Client: What is the target, and where does the binder sit on it?

Consultant: It is the uncharacterized protein MSMEG_5790/MSMEI_5637 from Mycolicibacterium smegmatis. The binder, an antibody Fv, covers a face of strands and adjoining loops that mixes hydrophobic and charged side chains.

Client: The target sequence is: MPAGVDLEKETVITGRVVDGSGQAVGGAFVRLLDGSDEFTAEVVASATGDFRFFAAPGTWTVRALSSAGNGNVTVAPTGAGIHEVDVKVA

The starting Fv is: VH: EVQLVQSGAEVKKPGSSVKVSCKASGGIFSKFIISWVRQAPGQGLEWMGVIIVRIGVADYAQKFQGRVTITADESTSTAYMELSSLRSEDTAVYYCARYPPLSAPNNEMYWGQGTLVTVSS VL: NFMLTQPHSVSESPGKTVTISCTRSSGSINRKLLQWYQQRPGSAPTTVIYRASNRPSGVPDRFSGSIDSSSNSASLTISGLKTEDEADYYCQSEDSKSRALVFGGGTKLTVL

Backbone model:
């Protein structure tokens, strides 16, 4: 666990980018879009498809672009803690 | 520091194709996001398309869909833009531009020197 | 996509200050995706502002950028105008979903 992450105060959106067969897709460009679909942050998913964002509670869209296609998912954390969501790309 | 060096000027006939190269140095080419932008004489900047080198995905402005192909060759750190079915209104300076990684401390775009393509009969 | 609207031209005397506006037509202007370019005749564009208000190394501090959320616009301000500032200036943003670049129409700055 990285130093400085306070799960009592921090809202963490995490998950994996997966293809249609459920296999992890590494290296995807993963964007966090706010409730107005505007850019907030972008990360490159790990070789195992893992991504993580720190975001305030509210409605977010996680959008992935990869060699296996693109996809998105909506996530709406209501408070602090870890909120897991996978993004299926096709 | 990132440098983008483009191929030289070309004179083309209507109906032909042109392929402009953009060789990158500095930085890690596989992490580049490279856009192609053109500028007709006396006109503004017009986005044509982009390639995300790491994943090999290209996307194009609707105006150019079906006529433009953007590719990258990681072994030579070179991106390419090919425009087919050339018309006189395609006469322009064509630029490649590297969009920096969004995680980078600065988000400065770097531009190639431009390639003049003249389409005349 | 959205449009970015700039005045066609602006002019001002050496030593004075000019402000060039860039208004986004729909959706909220996004400081994280907002750049300004300078283009002198016959040359490629060069970045003078990135992320709405940051200067690249080598750009004089008389160049500054800002966002006004209430008018949904960005501004490029050039103080202490010099004749070498005479150029075309473009704002540029990006569609947050598609990654398509959007350029303003450009502003010709004349230093008289």
């Amino acid at each position: 666990m990285p130093a400085g992450v306070d799960l009592e105060k921090e809202t963490v959106i995490t998950g994996r980018v997966v293809d249609g067969s459920g296999q992890a897709v590494g290296g995807a460009f993963v964007r966090l879009l706010d409730g107005s679909d505007e850019f907030t942050a972008e990360v490159v998913a790990s070789a195992t498809g893992d991504f993580r964002f720190f975001a305030a509670p509210g409605t977010w869209t996680v959008r992935a672009l990869s060699s296996a296609g693109n996809g998105n998912v909506t996530v709406a954390p209501t408070g602090a803690g870890i909120h897991e969501v996978d993004v299926k790309v096709a | 520091e990132v440098q983008l060096v483009q191929s030289g000027a070309e004179v083309k006939k209507p109906g032909s194709s042109v392929k402009v190269s953009c060789k990158a140095s500095g930085g890690i080419f596989s992490k580049f996001i490279i856009s192609w932008v053109r500028q007709a004489p006396g006109q503004g900047l017009e986005w044509m398309g982009v390639i995300i080198v790491r994943i090999g995905v290209a996307d194009y402005a609707q105006k150019f869909q079906g006529r433009v192909t953007i590719t990258a060759d990681e072994s030579t750190s070179t991106a390419y833009m090919e425009l087919s079915s050339l018309r006189s209104e395609d006469t322009a300076v064509y630029y490649c531009a590297r969009y920096p990684p969004l995680s980078a401390p600065n988000n400065e775009m770097y531009w190639g020197q431009g390639t003049l393509v003249t389409v005349s009969s | 996509n959205f449009m970015l609207t700039q005045p066609h031209s602006v002019s001002e005397s050496p030593g004075k200050t000019v402000t060039i506006s860039c208004t986004r037509s729909s959706g909220s202007i996004n400081r994280k995706l907002l750049q300004w370019y300078q283009q002198r005749p016959g040359s490629a564009p060069t970045t003078v502002i990135y992320r709405a208000s940051n200067r690249p190394s080598g750009v004089p501090d008389r160049f500054s950028g800002s966002i006004d959320s209430s008018s949904n616009s960005a501004s490029l301000t050039i103080s202490g105008l010099k004749t070498e500032d005479e150029a075309d200036y473009y704002c540029q943003s990006e569609d947050s979903k598609s990654r398509a670049l959007v350029f303003g129409g450009g502003t010709k700055l004349t230093v008289l």

How should I read the results?

Consultant: Every structure and outcome here is a prediction, with no experimental measurement behind it. H: and L: mark the binder's heavy and light chains, each numbered sequentially, and target residues have no prefix. Each mutant is built on and compared with the reference, the best design so far.

Client: What happens with L:L33W + L:E94W + L:S96I + L:R99Q?

Consultant: The modelled interface deteriorates sharply, leaving no reliable placement. In the reference, L:E94 and L:R99 form salt bridges with R31 and E42, L:L33 rests against F39, and L:S96 hydrogen-bonds to R31, E38 and the F39 backbone. Lost polar partners and added bulk could both contribute.

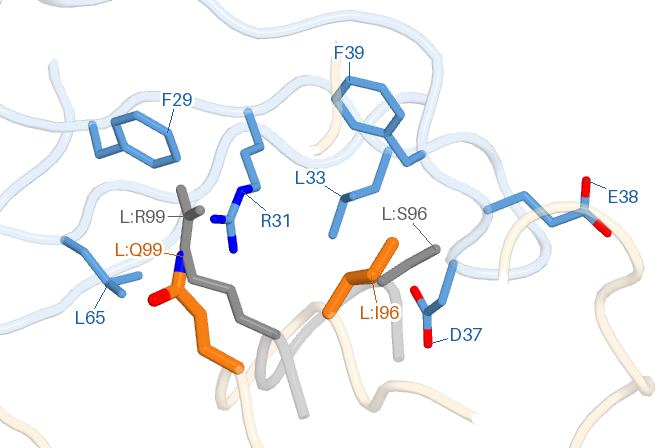
L:S96I and L:R99Q near R31, E38 and F39, with old side chains gray, new ones orange and target residues blue. Here and below, any dashes link polar atoms that lie close in one sampled model; a bond that most other predictions lack is treated as absent in the text.

Client: And H:L102Y + L:N30P?

Consultant: This mutant is predicted to bind far more weakly, and its position is uncertain. H:L102 normally lies against F39 and E42, while L:N30 hydrogen-bonds to the F39 backbone. Proline cannot donate a hydrogen bond, and tyrosine may crowd the leucine's site.

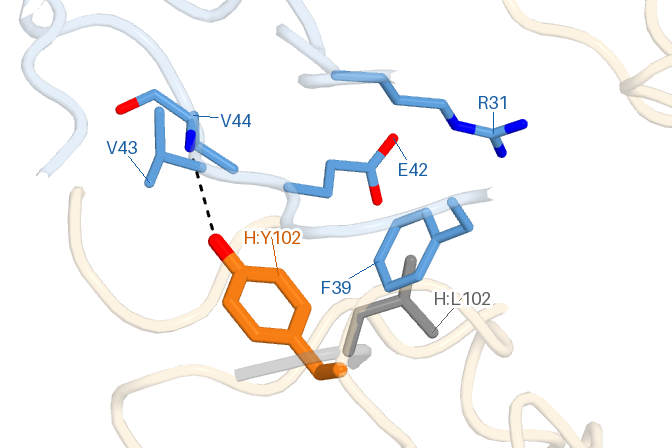
H:L102Y beside F39 and E42.

Client: What about H:I52L + L:D95E?

Consultant: Predicted binding is about the same. Leucine keeps the F29 contact and also reaches L65, while either acid at L:95 only grazes R31. Both conservative edits seem tolerated, but the reference stays.

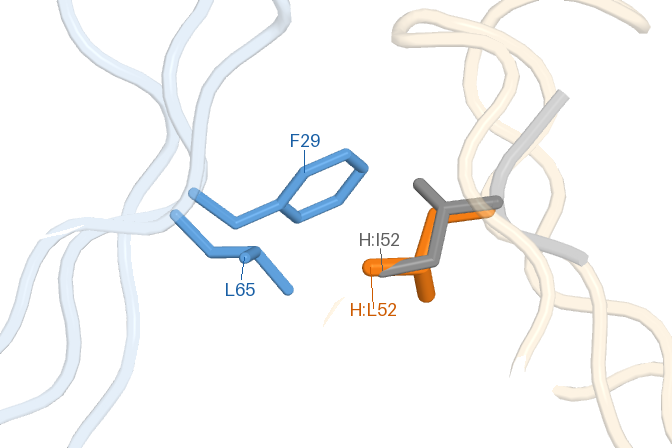
H:I52L beside F29 and L65.

Client: How does H:I55E + L:R99W fare?

Consultant: It underperforms badly in silico. H:E55 hydrogen-bonds to S67 but gives up isoleucine's contacts with F29 and L65. L:W99 spreads over F29, R31, E42 and L65, without arginine's salt bridge. Placing a charge beside a hydrophobic patch may be costly, as may leaving E42 without its polar partner.

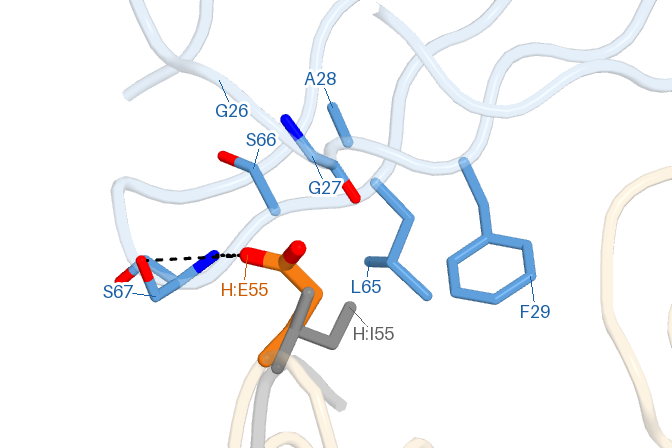
H:I55E near F29, L65, S66 and S67.

Client: And H:K31E + L:E94M + L:D95E + L:R99Y?

Consultant: The modelled interface improves, and this becomes the reference. L:Y99 lies against E42 and hydrogen-bonds to it, without the positive charge that arginine holds near R31. That relief may outweigh the R31 salt bridge lost with L:E94M. H:E31 has no lasting contact and L:E95 only brushes R31, while H:S103 and L:S98 gain hydrogen bonds to E42 and R31. No single edit can take the credit.

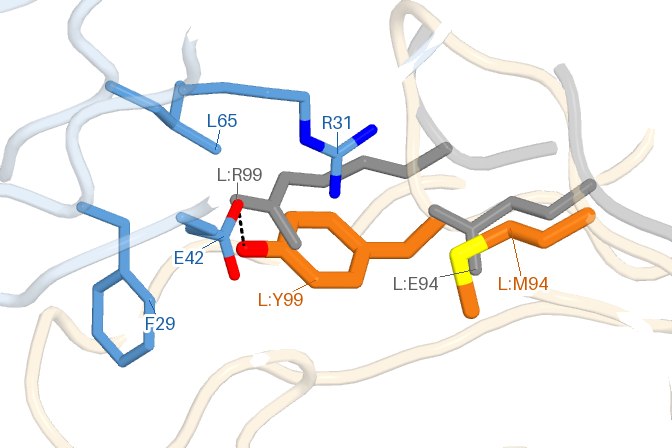
L:R99Y and L:E94M near R31 and E42.

Client: What does H:I52S + L:S28N + L:K32T + L:K97E do?

Consultant: It is predicted to impair binding. L:K97E turns a salt bridge with D37 into a meeting of like charges, a plausible cause despite new contacts with R63. H:S52 offers F29 less hydrophobic surface, and L:T32 loses the bond to the T40 backbone. L:N28 gains contact with E38, apparently without compensating.

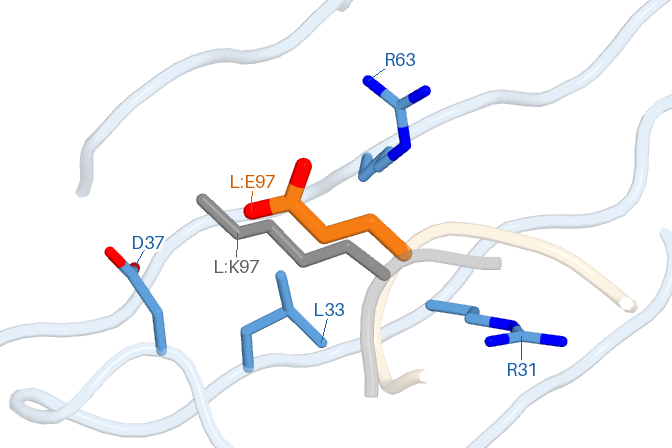
L:K97E near D37 and R63.

Client: And H:I52F + L:K32D + L:A52G + L:M94I?

Consultant: The mutant underperforms in silico. H:F52 touches F29 and L65, but nearby H:R54 loses F29, perhaps through crowding. L:D32 lets go of F39 and T40, and neither L:G52 nor L:I94 holds the target. H:S103 and L:Y99 also lose their hydrogen bonds to E42, so several causes are possible.

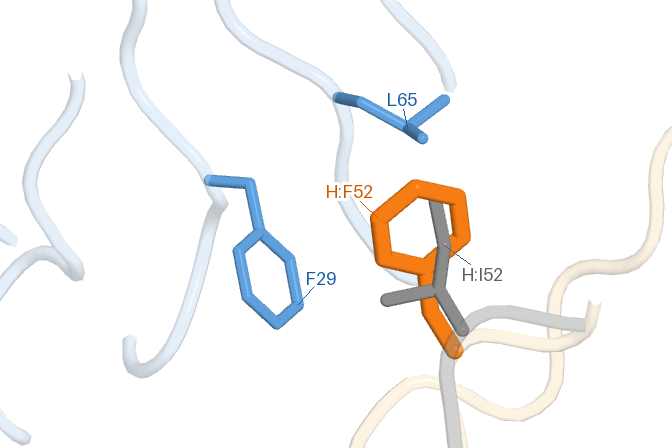
H:I52F beside F29 and L65.

Client: What comes of L:S96L + L:Y99E?

Consultant: Predicted binding is far weaker, with no dependable docking arrangement. Leucine lacks the hydroxyl that serine offers the E38–F39 loop, and glutamate would put a negative charge where tyrosine bonds to E42. Either could be disruptive.

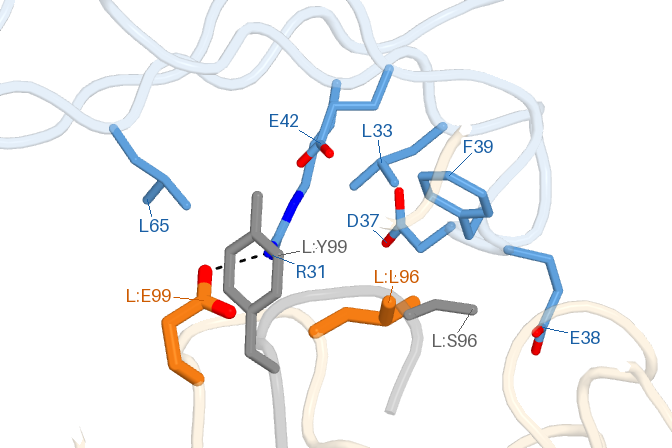
L:S96L and L:Y99E near E38, F39 and E42.

Client: And L:K32L + L:L33M + L:S98D + L:A100G?

Consultant: The modelled interface deteriorates. L:L32 and L:M33 still meet F39, L:D98 keeps the backbone bond to R31, and L:G100 stays off the target. Hydrogen bonds to the T40 and E42 backbones disappear, as does the packing of L:S96 against F39, but the contacts single out no cause.

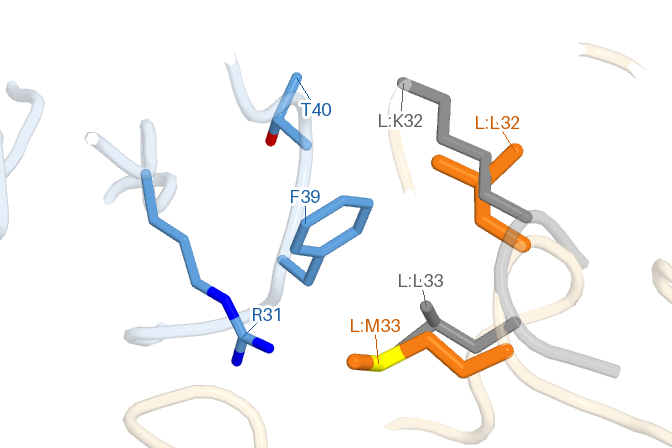
L:K32L and L:L33M beside F39 and T40.

Client: How about H:A104D + L:K32D?

Consultant: It is predicted to bind slightly more tightly, and both edits carry forward. Neither aspartate holds the target, and the lysine's contacts with F39 and T40 vanish, so those appear dispensable. H:P101 now settles against F29 and V44, which may explain the small gain.

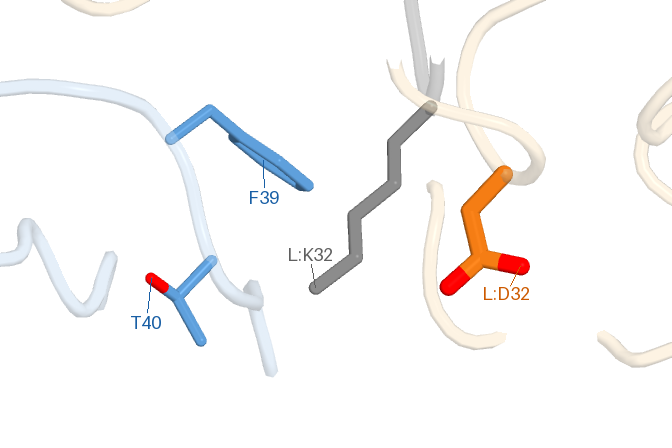
L:K32D near F39 and T40.

Client: And H:I55L + H:S103H + L:G27H + L:N30I?

Consultant: It matches the reference in silico, more or less, and is not kept. H:L55 retains F29, L65 and S66, and L:I30 still lies against F39. The histidines at H:103 and L:27 add packing with V44 and E38, while H:P101 loses its contacts. Gains and losses may cancel.

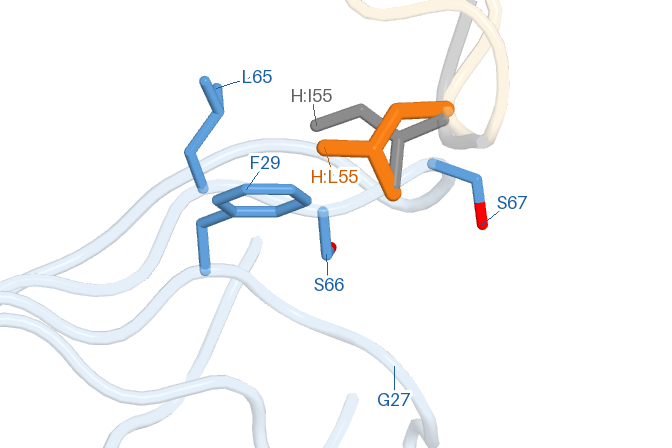
H:I55L near F29, L65 and S66.

Client: What does H:I52L + H:G56D give?

Consultant: There is no appreciable change in predicted binding, so the reference stands. Leucine again adds L65 to its F29 contact, but H:V57 loses L65 and H:P101 loses F29 and V44. H:D56 does not engage the target.

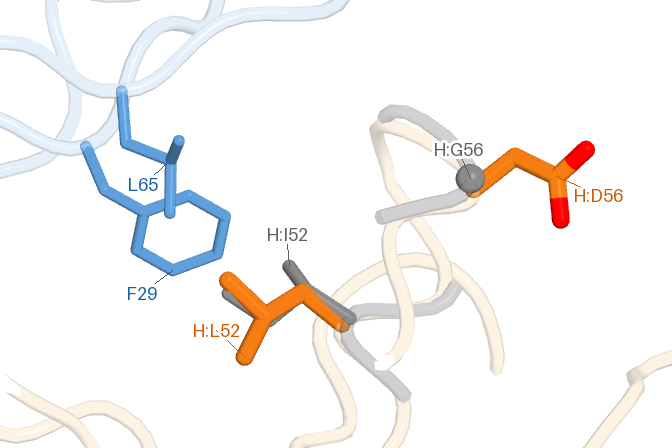
H:I52L and H:G56D with F29 and L65.

Client: And H:R54T + L:S98W?

Consultant: The modelled interface holds level, and neither edit is retained. Threonine keeps F29 but loses G27. Tryptophan adds packing against R63 and L65 and preserves the R31 bond, which uses the binder's backbone and so can survive a new side chain.

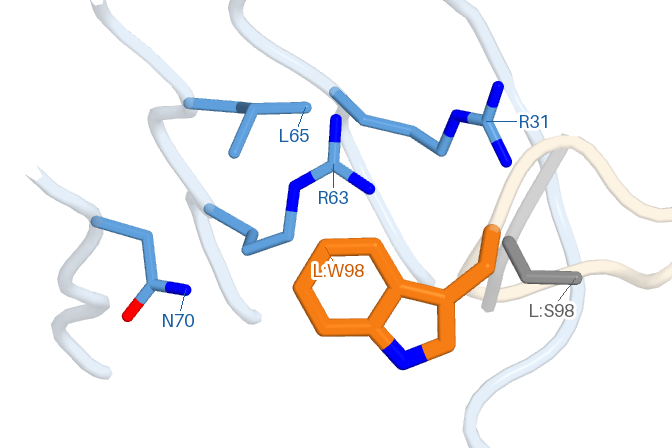
L:S98W near R31, R63 and L65.

Client: What about H:R54Q + H:L102H + L:N30L + L:S98K?

Consultant: It is predicted to impair binding severely, and the Fv cannot be placed with confidence. Positions H:54, L:30 and L:98 accept other replacements, so suspicion falls on swapping leucine for a polar ring beside F39. However, L:K98 could also repel R31 or R63.

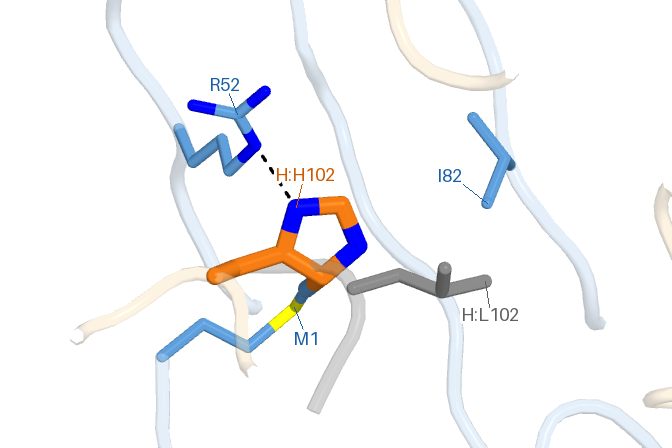
H:L102H, with the old binder laid onto the new pose and target residues M1, R52 and I82 drawn.

Client: And H:I55M + L:N30M + L:E95Q + L:S96V?

Consultant: The modelled interface deteriorates greatly, with no trustworthy pose. Valine removes the L:S96 hydroxyl and adds a branch beside E38 and F39, echoing the isoleucine and leucine mutants. Still, the other edits alter residues touching F29, F39 and R31, so it may not act alone.

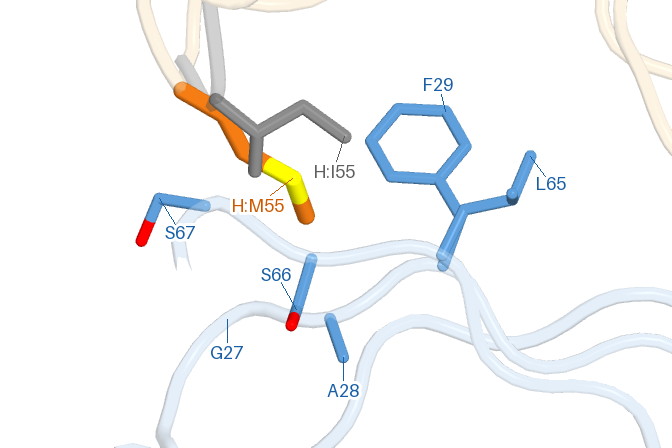
H:I55M near F29, L65, S66 and S67.

Client: How does H:A58T + L:A52G compare?

Consultant: It performs about equally in silico, leaving the reference in place. Neither position has a stable target contact before or after. Elsewhere, H:S103 regains its bond to E42 while H:I55 slips off F29, among other shifts with no evident net effect.

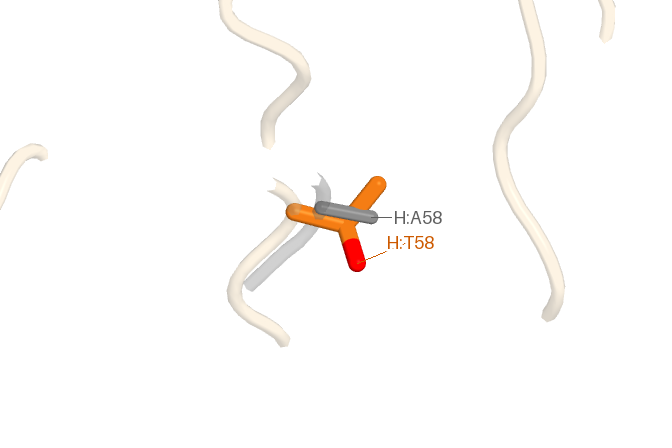
H:A58T, with no target residue close enough to draw.

Client: And H:G56D + H:P100L?

Consultant: This pair is predicted to improve binding slightly and becomes the reference. Neither position holds the target, but L:Y99 gains packing against F29 and R31, and L:K97 against target L33. The effect may be indirect, through loop shape. H:G56D also appears in a neutral mutant, which hints at H:P100L without isolating it.

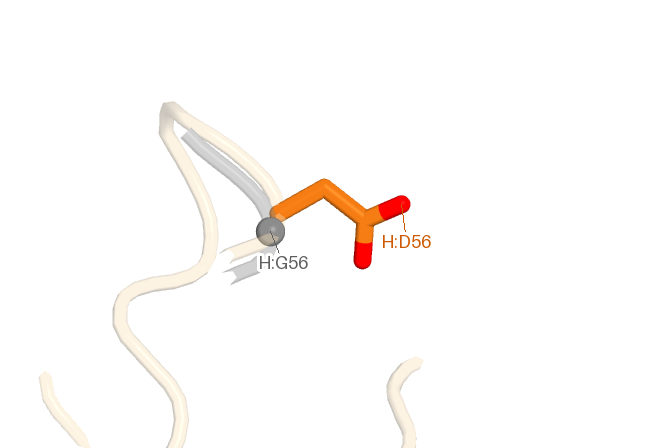
H:G56D, with no target residue within drawing range.

Client: What happens with L:A52G + L:M94Y?

Consultant: It slightly underperforms in silico. Methionine only skims R31, and neither new residue makes a lasting contact. H:I55 loses F29 and S67, and H:L102 loses E42, although H:S103 gains it. The larger ring may nudge neighbouring loops.

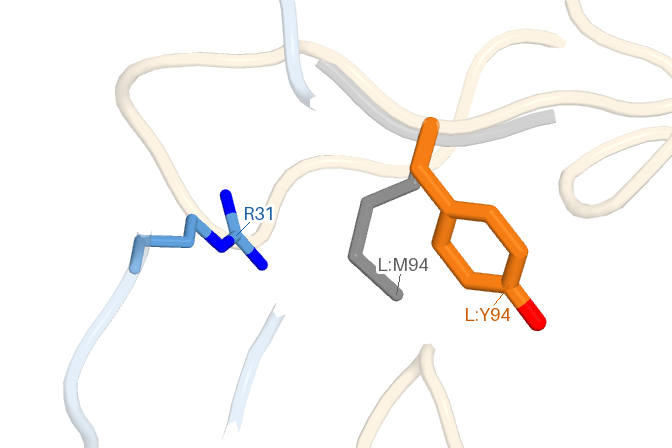
L:M94Y near R31.

Client: And L:K97Q + L:S98E?

Consultant: Predicted binding is essentially unchanged, so the reference remains. Glutamine gives up the D37 salt bridge but keeps target L33 and reaches R63, while L:E98 forms a salt bridge with R63. One charge pair may substitute for the other.

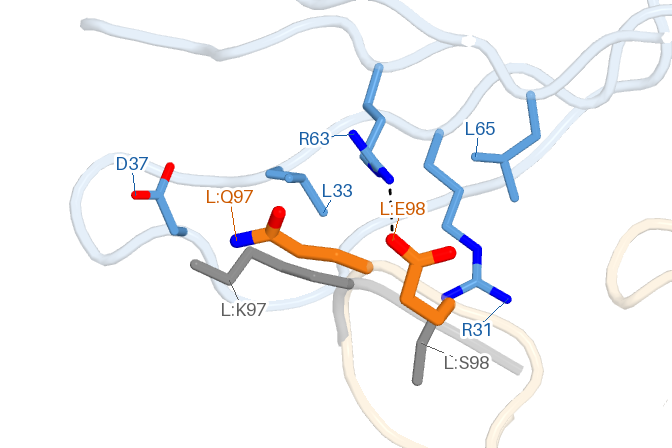
L:K97Q and L:S98E near target L33, D37 and R63.

Client: Which design ranks best overall?

Consultant: It carries H:K31E + H:G56D + H:P100L + H:A104D + L:K32D + L:E94M + L:D95E + L:R99Y. It is predicted to bind far more tightly than the start, with a confidently modelled interface. Its sequence is: VH: EVQLVQSGAEVKKPGSSVKVSCKASGGIFSEFIISWVRQAPGQGLEWMGVIIVRIDVADYAQKFQGRVTITADESTSTAYMELSSLRSEDTAVYYCARYLPLSDPNNEMYWGQGTLVTVSS VL: NFMLTQPHSVSESPGKTVTISCTRSSGSINRDLLQWYQQRPGSAPTTVIYRASNRPSGVPDRFSGSIDSSSNSASLTISGLKTEDEADYYCQSMESKSYALVFGGGTKLTVL

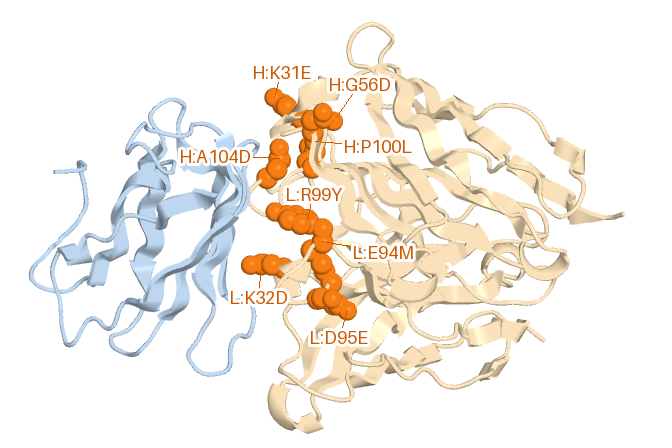
The whole final complex, with the target pale blue, the binder pale orange and side chains that differ from the start as orange spheres.

Client: So what does this target want from a binder?

Consultant: The predictions favor hydrophobic cover for two target phenylalanines. H:I33, H:I52, H:I55 and H:P101 gather around F29, with H:I55 and H:V57 covering L65, while H:L102 and L:L33 meet F39. Medium aliphatic side chains seem to suit H:52, H:55 and H:102.

Among polar contacts, they favor a small hydrogen-bonding serine at L:96 for E38 and F39, and tyrosine at L:99, which bonds to E42 without bringing charge near R31. Backbone bonds from L:95, L:96 and L:98 hold R31. L:R24 pairs with E38 and L:K97 with D37, though glutamine at L:97 is tolerated alongside an acid at L:98.

They disfavor branched hydrophobics at L:96, rings at H:102, and acids at H:55, L:97 or L:99. Each of these preferences is inferred from combined edits, and extra contacts alone do not ensure tighter predicted binding.